Nanobody design against a PTS EIIB type-4 domain-containing protein

The target was a PTS EIIB type-4 domain-containing protein from Erysipelotrichales, modelled with this sequence: MSFVFTRVDDRAIHGQTVTMWSKIFQNNGILLVDDEISNDPTMRQIYKNAAVGMKVFIYTVEQALIKAKQASESERNYILIARSPIVFEKLEKGGVNVGNKITLGPVSQEEGRTLLAQFTALNDEEIQACEYLSEKGKEIVFQNIPSTQAVDWKSVHHK

The starting nanobody, numbered sequentially along its chain, was: EVQLVESGGGVVQPGGSLRLSCAASGFTFSDYAMSWVRQAPGKGPEWVSSIYKDGSIALYADSVKGRFTISRDNSKNTLYLQMNSLRPEDTALYYCARDSLYSYDDVYEVSSQGTLVTVSS

Predicted complex (target, then binder):
């Protein structure tokens, strides 16, 4: 309802990309849930300024158990961003509805990750988080920018 | 109009206890999550604790976990902060606030005068 766009992106907020999505999903602000960014004053400042003309709220996962829950129950619209699907699993287990659809953006390939889409690689814990979210009825898609065709999680990852 | 009135501050020795109260009026208290925020002399506001609207979730800054307890009584429109094992670094002006996404950049606007807590030997 109030999370009109929910996205995983390992760069958190990339100004040009988030601007493209915000033109499609009209919103009153962006919630970024990330413990490392929240606890680092320099990273906080960078991401608060990353989306020109948009309000950015930055919380730890623990803070988001109240803040994102408030936003999810609001009549206002928000974009929800995390750098990992594990964050959304934690929020859902803590009683926060992160939305019905989760869009997986870029996540860099590195040791321990499996490439699942052109620009998205996940490790075992991240894959398990997506499986949990999918089992709870969330639609999960891979899509970097709005002009590209979304690739469904179930078409790429089968048990 | 929204009014928040804090009380219960004072001077206390290290290791002591205080209980702060925040009386709310001018809005439906039970519809809002609430926070305690403190501001030490010469510093910016620091979040201390938050409690969800029905009291089911309480969160604390690491610096106060295990020492402070937030609570609320929605029938009395009152927010509380029980502060135990107080330390000199807890010295600050304490104020309550409605928790809102629209607070500017995690800097909480002071909505009231607050209540002063001084911890010194």
């Amino acid at each position: 309802m109030s999370f009109v766009f929910t996205r995983v992106d390992d760069r958190a907020i990339h100004g040009q990309t988030v601007t493209m999505w915000s033109k499609i999903f009209q919103n009153n602000g962006i919630l970024l849930v990330d413990d490392e960014i929240s606890n680092d004053p320099t990273m906080r400042q960078i991401y608060k300024n990353a989306a020109v003309g948009m309000k950015v709220f930055i919380y730890t996962v623990e803070q988001a158990l109240i803040k994102a829950k408030q936003a999810s129950e609001s009549e206002r619209n928000y974009i929800l961003i995390a750098r990992s699907p594990i964050v959304f699993e934690k929020l859902e287990k803590g009683g926060v509805n992160v939305g019905n659809k989760i869009t997986l953006g870029p996540v860099s390939q590195e040791e321990g990750r499996t490439l699942l889409a052109q620009f998205t690689a996940l490790n075992d814990e991240e894959i398990q988080a997506c499986e949990y979210l999918s089992e709870k009825g969330k639609e999960i898609v891979f899509q970097n920018i709005p002009s590209t065709q979304a690739v469904d999680w179930k078409s790429v990852h089968h048990k | 109009e929204v009014q928040l009135v804090e009380s219960g501050g004072g001077v206390v020795q290290p290791g002591g206890s205080l209980r702060l109260s925040c009386a709310a009026s001018g809005f439906t208290f039970s519809d809002y999550a609430m926070s305690w925020v403190r501001q030490a002399p010469g510093k910016g506001p620091e979040w201390v604790s938050s409690i969800y609207k029905d009291g089911s979730i309480a969160l604390y800054a690491d610096s106060v976990k295990g020492r402070f307890t937030i609570s609320r009584d929605n029938s009395k429109n009152t927010l509380y902060l029980q502060m135990n094992s107080l330390r000199p670094e807890d010295t600050a002006l304490y104020y309550c606030a409605r928790d809102s996404l629209y607070s500017y950049d995690d800097v909480y606007e002071v909505s009231s005068q607050g209540t002063l807590v001084t911890v010194s030997s």

Every structure and effect described here came from computation, and none was measured.

The first mutant was Y52Q/L59K/Y104F. Binder Y52 had rested against target I66 and K69 and hydrogen-bonded to E73, binder L59 had lain against target E62, Q63 and I66, and Y104 had no consistent partner. The mutant ranked worse than the starting design, which remained the incumbent. It could not be placed reliably on the target. Putting two polar side chains beside hydrophobic target I66 may have been costly, though the substitutions were not separated.

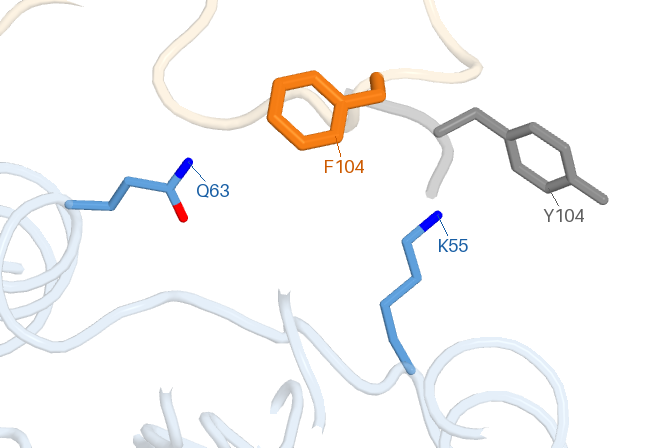
Y104F is overlaid on the earlier pose near target K55 and Q63, with the old side chain gray, the new one orange and target residues blue. Dashes in these pictures mark polar contacts in a single prediction; the text follows the consensus of the predictions, so the two can differ.

S50M/D99Q changed a serine that grazed target I66 and an aspartate that packed and formed a salt bridge with target K67, with a backbone hydrogen bond to target Q70. The calculation disfavored the pair. No dependable binding mode emerged; the lost charge pairing or the bulk of methionine could have been responsible.

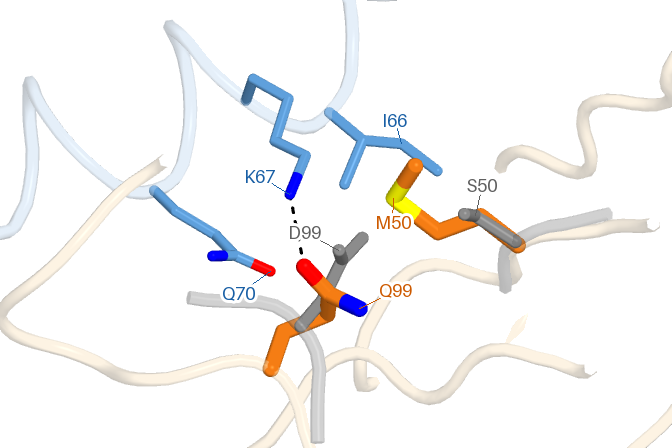
D99Q and S50M are shown with target I66, K67 and Q70.

A33P replaced an alanine that only brushed target I66 and Q70. This substitution was expected to enhance affinity and was carried forward. Proline packed against both helix residues, and binder Y52 gained contact with target Q70, although binder D99 lost its packing against target K67. The ring probably filled space that a methyl group could not, and may also have stiffened the loop.

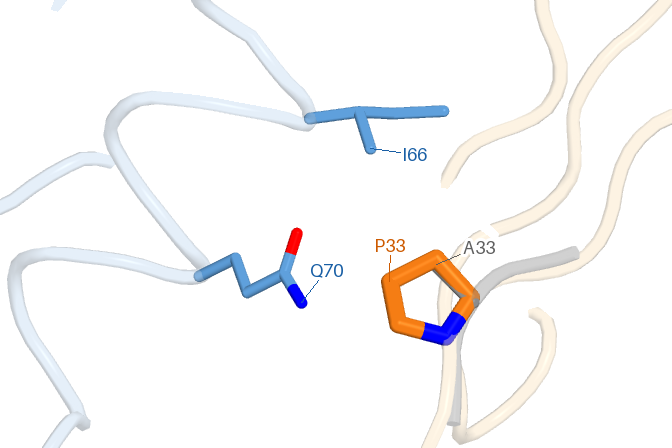
A33P is shown with target I66 and Q70.

L59H/L101Y altered two binder leucines. L59 had touched target E62 and I66, while L101 had sat among target F57, K67 and Y78, with a backbone hydrogen bond to target Y59. The mutant was expected to be a much weaker binder and was dropped. Its placement was uncertain, but rigid, more polar rings plausibly fitted one or both sites less well than leucine.

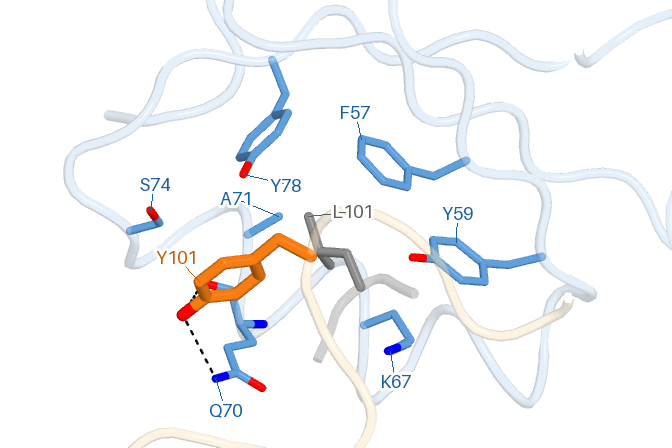
L101Y is shown with target F57, Y59, K67, Q70, A71, S74 and Y78.

Y52N acted alone on the tyrosine that lay across target I66, K69, Q70 and E73 and hydrogen-bonded to E73. It ranked far worse than the incumbent, and the complex could not be modelled with confidence. Asparagine can form hydrogen bonds, but it probably lacked the reach and broad flat surface to cover this stretch of helix.

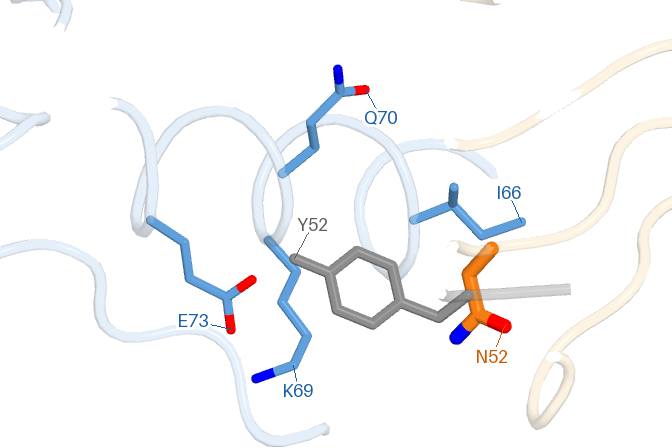
Y52N is shown with target I66, K69, Q70 and E73.

I57V trimmed one carbon from a side chain that touched target L65, I66 and K69. The change was computed to be favorable and joined A33P in the incumbent. Valine kept the hydrophobic contacts with L65 and I66 and gave up K69. The smaller residue may have settled more easily against the helix, but the contacts alone did not explain the gain.

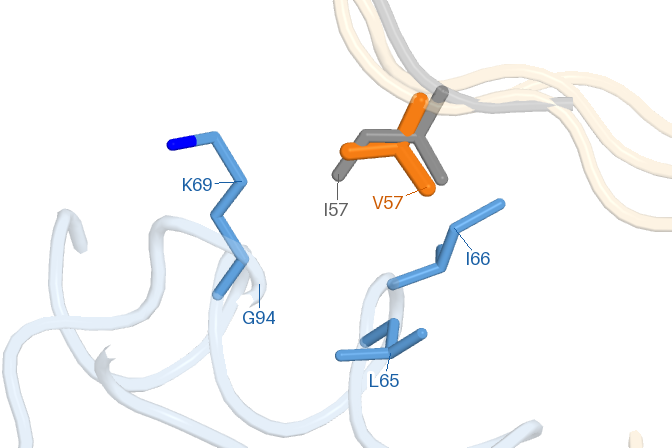
I57V is shown with target L65, I66, K69 and G94.

In D31S/Y104N, the aspartate had no lasting target contact, and the tyrosine had leaned on target Q63 and K67. The mutant was expected to be a stronger binder, and both substitutions were kept. S31 likewise found no partner, whereas N104 hydrogen-bonded to the backbone of target I58 and packed against target Y59. A short amide suits an exposed strand backbone, which may explain the gain, though a contribution from D31S could not be excluded.

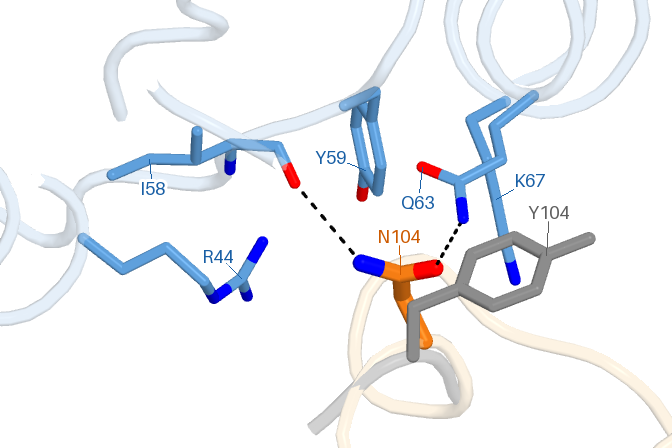
Y104N is shown with target R44, I58, Y59, Q63 and K67.

K53Y/N104D replaced the lysine that formed a salt bridge with target E73 and the asparagine that met target I58 and Y59. The calculation strongly disfavored this mutant and gave it no trustworthy orientation. Removing a positive charge near E73 and placing a carboxylate, which cannot donate a hydrogen bond, beside the strand were both plausible causes.

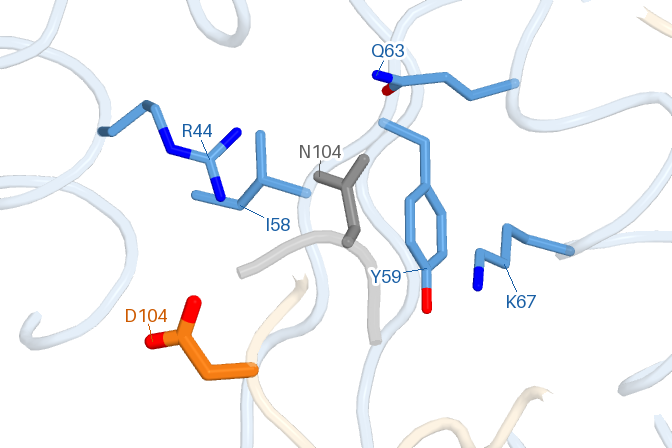
N104D is overlaid on the earlier pose near target R44, I58, Y59, Q63 and K67.

K53H/S56E changed the same partner of target E73, along with a serine in glancing contact with target K69. Together they were expected to reduce affinity sharply, and neither was kept. New contacts could not be assigned. Histidine, being mostly neutral, probably failed to sustain the salt bridge, and glutamate may have been too large for position 56.

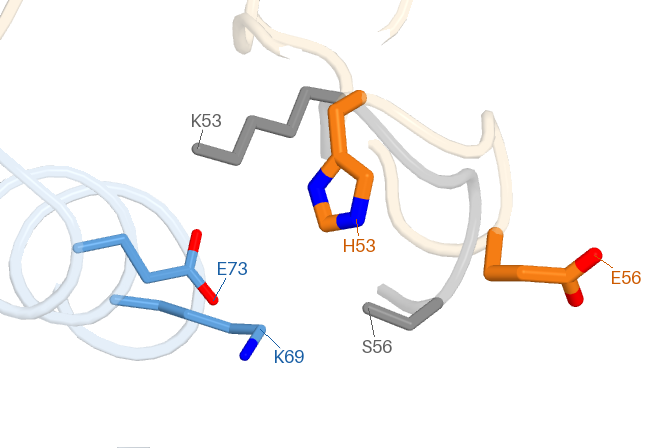
K53H and S56E are shown with target K69 and E73.

S56R changed only that serine at the fringe of target K69. It was computed to be highly unfavorable, with no well-defined complex. Repulsion from the lysine was possible, but the mutant carrying glutamate here had also fared badly, so a need for a small residue would fit both results.

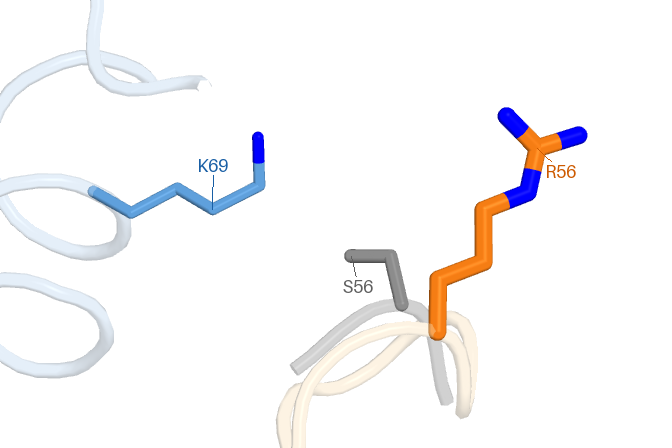
S56R is overlaid on the earlier pose near target K69.

L59F/S100R/Y102F involved the leucine against target E62 and I66, a serine with a backbone hydrogen bond to target K67, and a tyrosine resting on target K55 and F57. The combination ranked far worse, so the incumbent stood. Its binding geometry was unresolved. Phenylalanine at 59 may have crowded the helix, or arginine may have been repelled by target K67, while the cost of removing the tyrosine hydroxyl remained unknown.

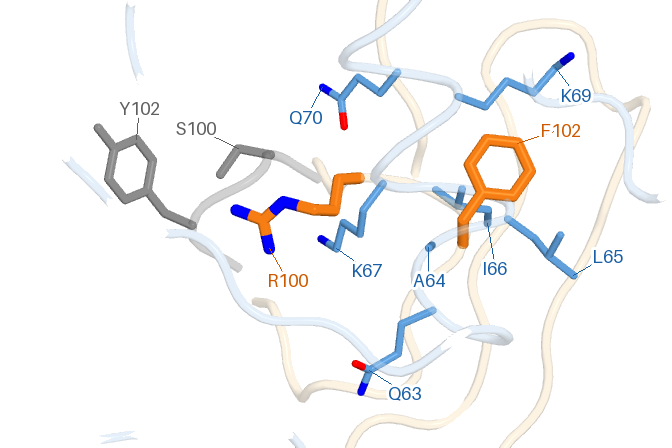
Y102F and S100R are overlaid on the earlier pose near target Q63, A64, L65, I66, K67, K69 and Q70.

S100T/V107N/Y108W changed the serine that had the backbone hydrogen bond to target K67, plus two residues without regular target contacts. The calculation favored this mutant, which became the incumbent. T100 retained the hydrogen bond, and neither N107 nor W108 engaged the target steadily. The contacts therefore offered no explanation, although any of the three might have helped to shape the loop.

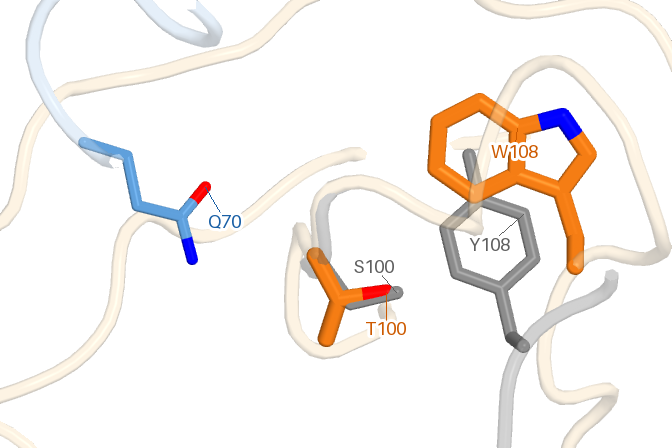
S100T and Y108W are shown with target Q70.

L101K put a charge in place of the leucine nestled among target F57, K67, A71 and Y78, which also had a backbone hydrogen bond to target Y59. It was expected to reduce affinity greatly and was discarded. Lysine merely skimmed target K67. Binder Y52 also lost its hydrogen bond to the backbone of target K69, and binder Y102 lost contact with target K55. This largely hydrophobic pocket apparently could not accommodate the charge, and the disturbance seemed to spread across the interface.

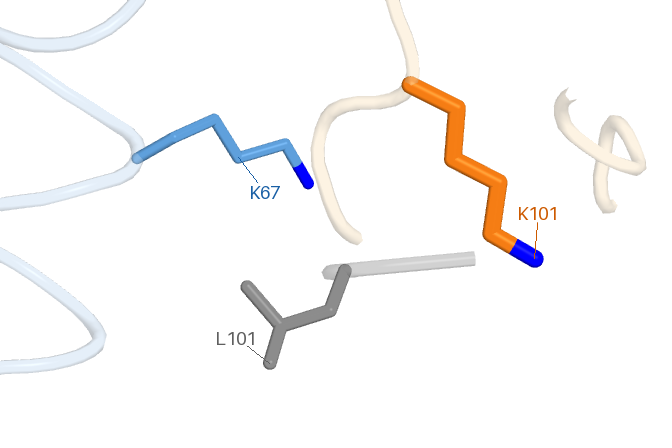
L101K is shown near target K67, with the old binder overlaid on the new pose.

Y52D/T100H replaced the tyrosine that covered target I66, K69, Q70 and E73, hydrogen-bonding to E73 and the K69 backbone, and the threonine with a backbone hydrogen bond to target K67. The result was expected to be a far weaker binder than the incumbent. No reliable arrangement was found. As with Y52N, losing the ring was a likely cause, perhaps compounded by an acid near target E73 or a bulkier residue at 100.

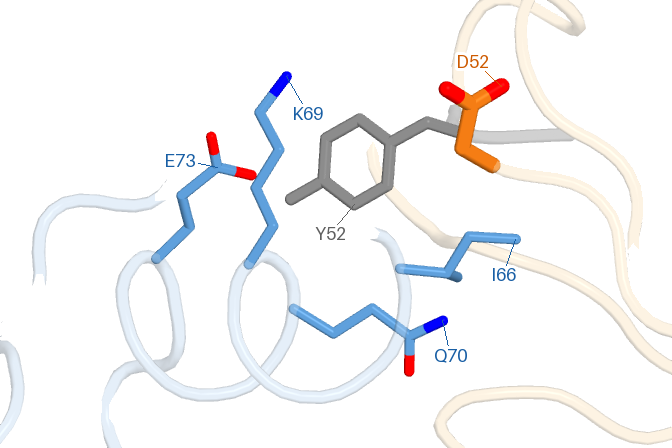
Y52D is shown with target I66, K69, Q70 and E73.

Y52E/Y102E/D105Y exchanged that same helix-covering tyrosine, the tyrosine on target K55 and F57, and an aspartate that by then had no stable partner. The set was computed to be strongly unfavorable and was not adopted. Its contacts could not be determined, but trading two aromatic surfaces for carboxylates probably removed packing and brought like charges together at target E73.

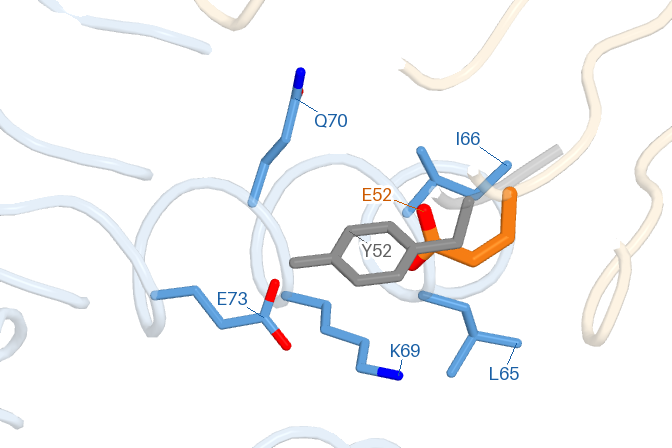
Y52E is shown with target L65, I66, K69, Q70 and E73.

The best design carried D31S/A33P/I57V/S100T/Y104N/V107N/Y108W. It ranked far better than the start and had a confidently predicted interface. Its sequence was: EVQLVESGGGVVQPGGSLRLSCAASGFTFSSYPMSWVRQAPGKGPEWVSSIYKDGSVALYADSVKGRFTISRDNSKNTLYLQMNSLRPEDTALYYCARDTLYSNDDNWEVSSQGTLVTVSS

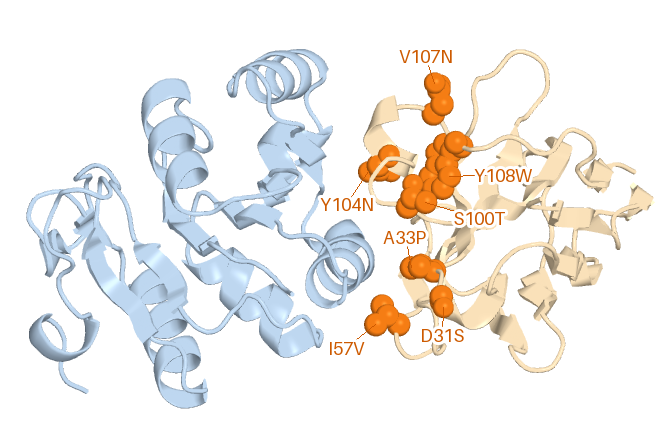
The whole final complex is shown with the target pale blue, the binder pale orange and the side chains that differ from the start as orange spheres.

Overall, the predictions favored a binder that covered the target helix from E62 to E73 and reached the neighboring strands. Around target I66, they preferred compact nonpolar residues at binder P33, V57 and L59, together with the ring and hydroxyl of Y52. Binder L101 supplied an aliphatic side chain for the pocket lined by target F57, A71 and Y78, with binder Y102 alongside on target K55 and F57. Complementary charges paired binder K53 with target E73, binder K65 with target E62, and binder D99 with target K67, where binder T100 added a backbone hydrogen bond. Asparagine appeared suitable at binder position 104, although its strand contacts were not among those of the final interface.

The calculations argued against short polar or acidic replacements for binder Y52, a charge at 101 and a long charged side chain at 56; each of these positions had a single substitution as evidence. Rings or a charge at 59, bulky residues at 100, and loss of the salt bridges at 53 or 99 were disfavored only in combinations, so those cautions were less certain. The predicted gains came from changes that left Y52, L101 and those charge pairs in place.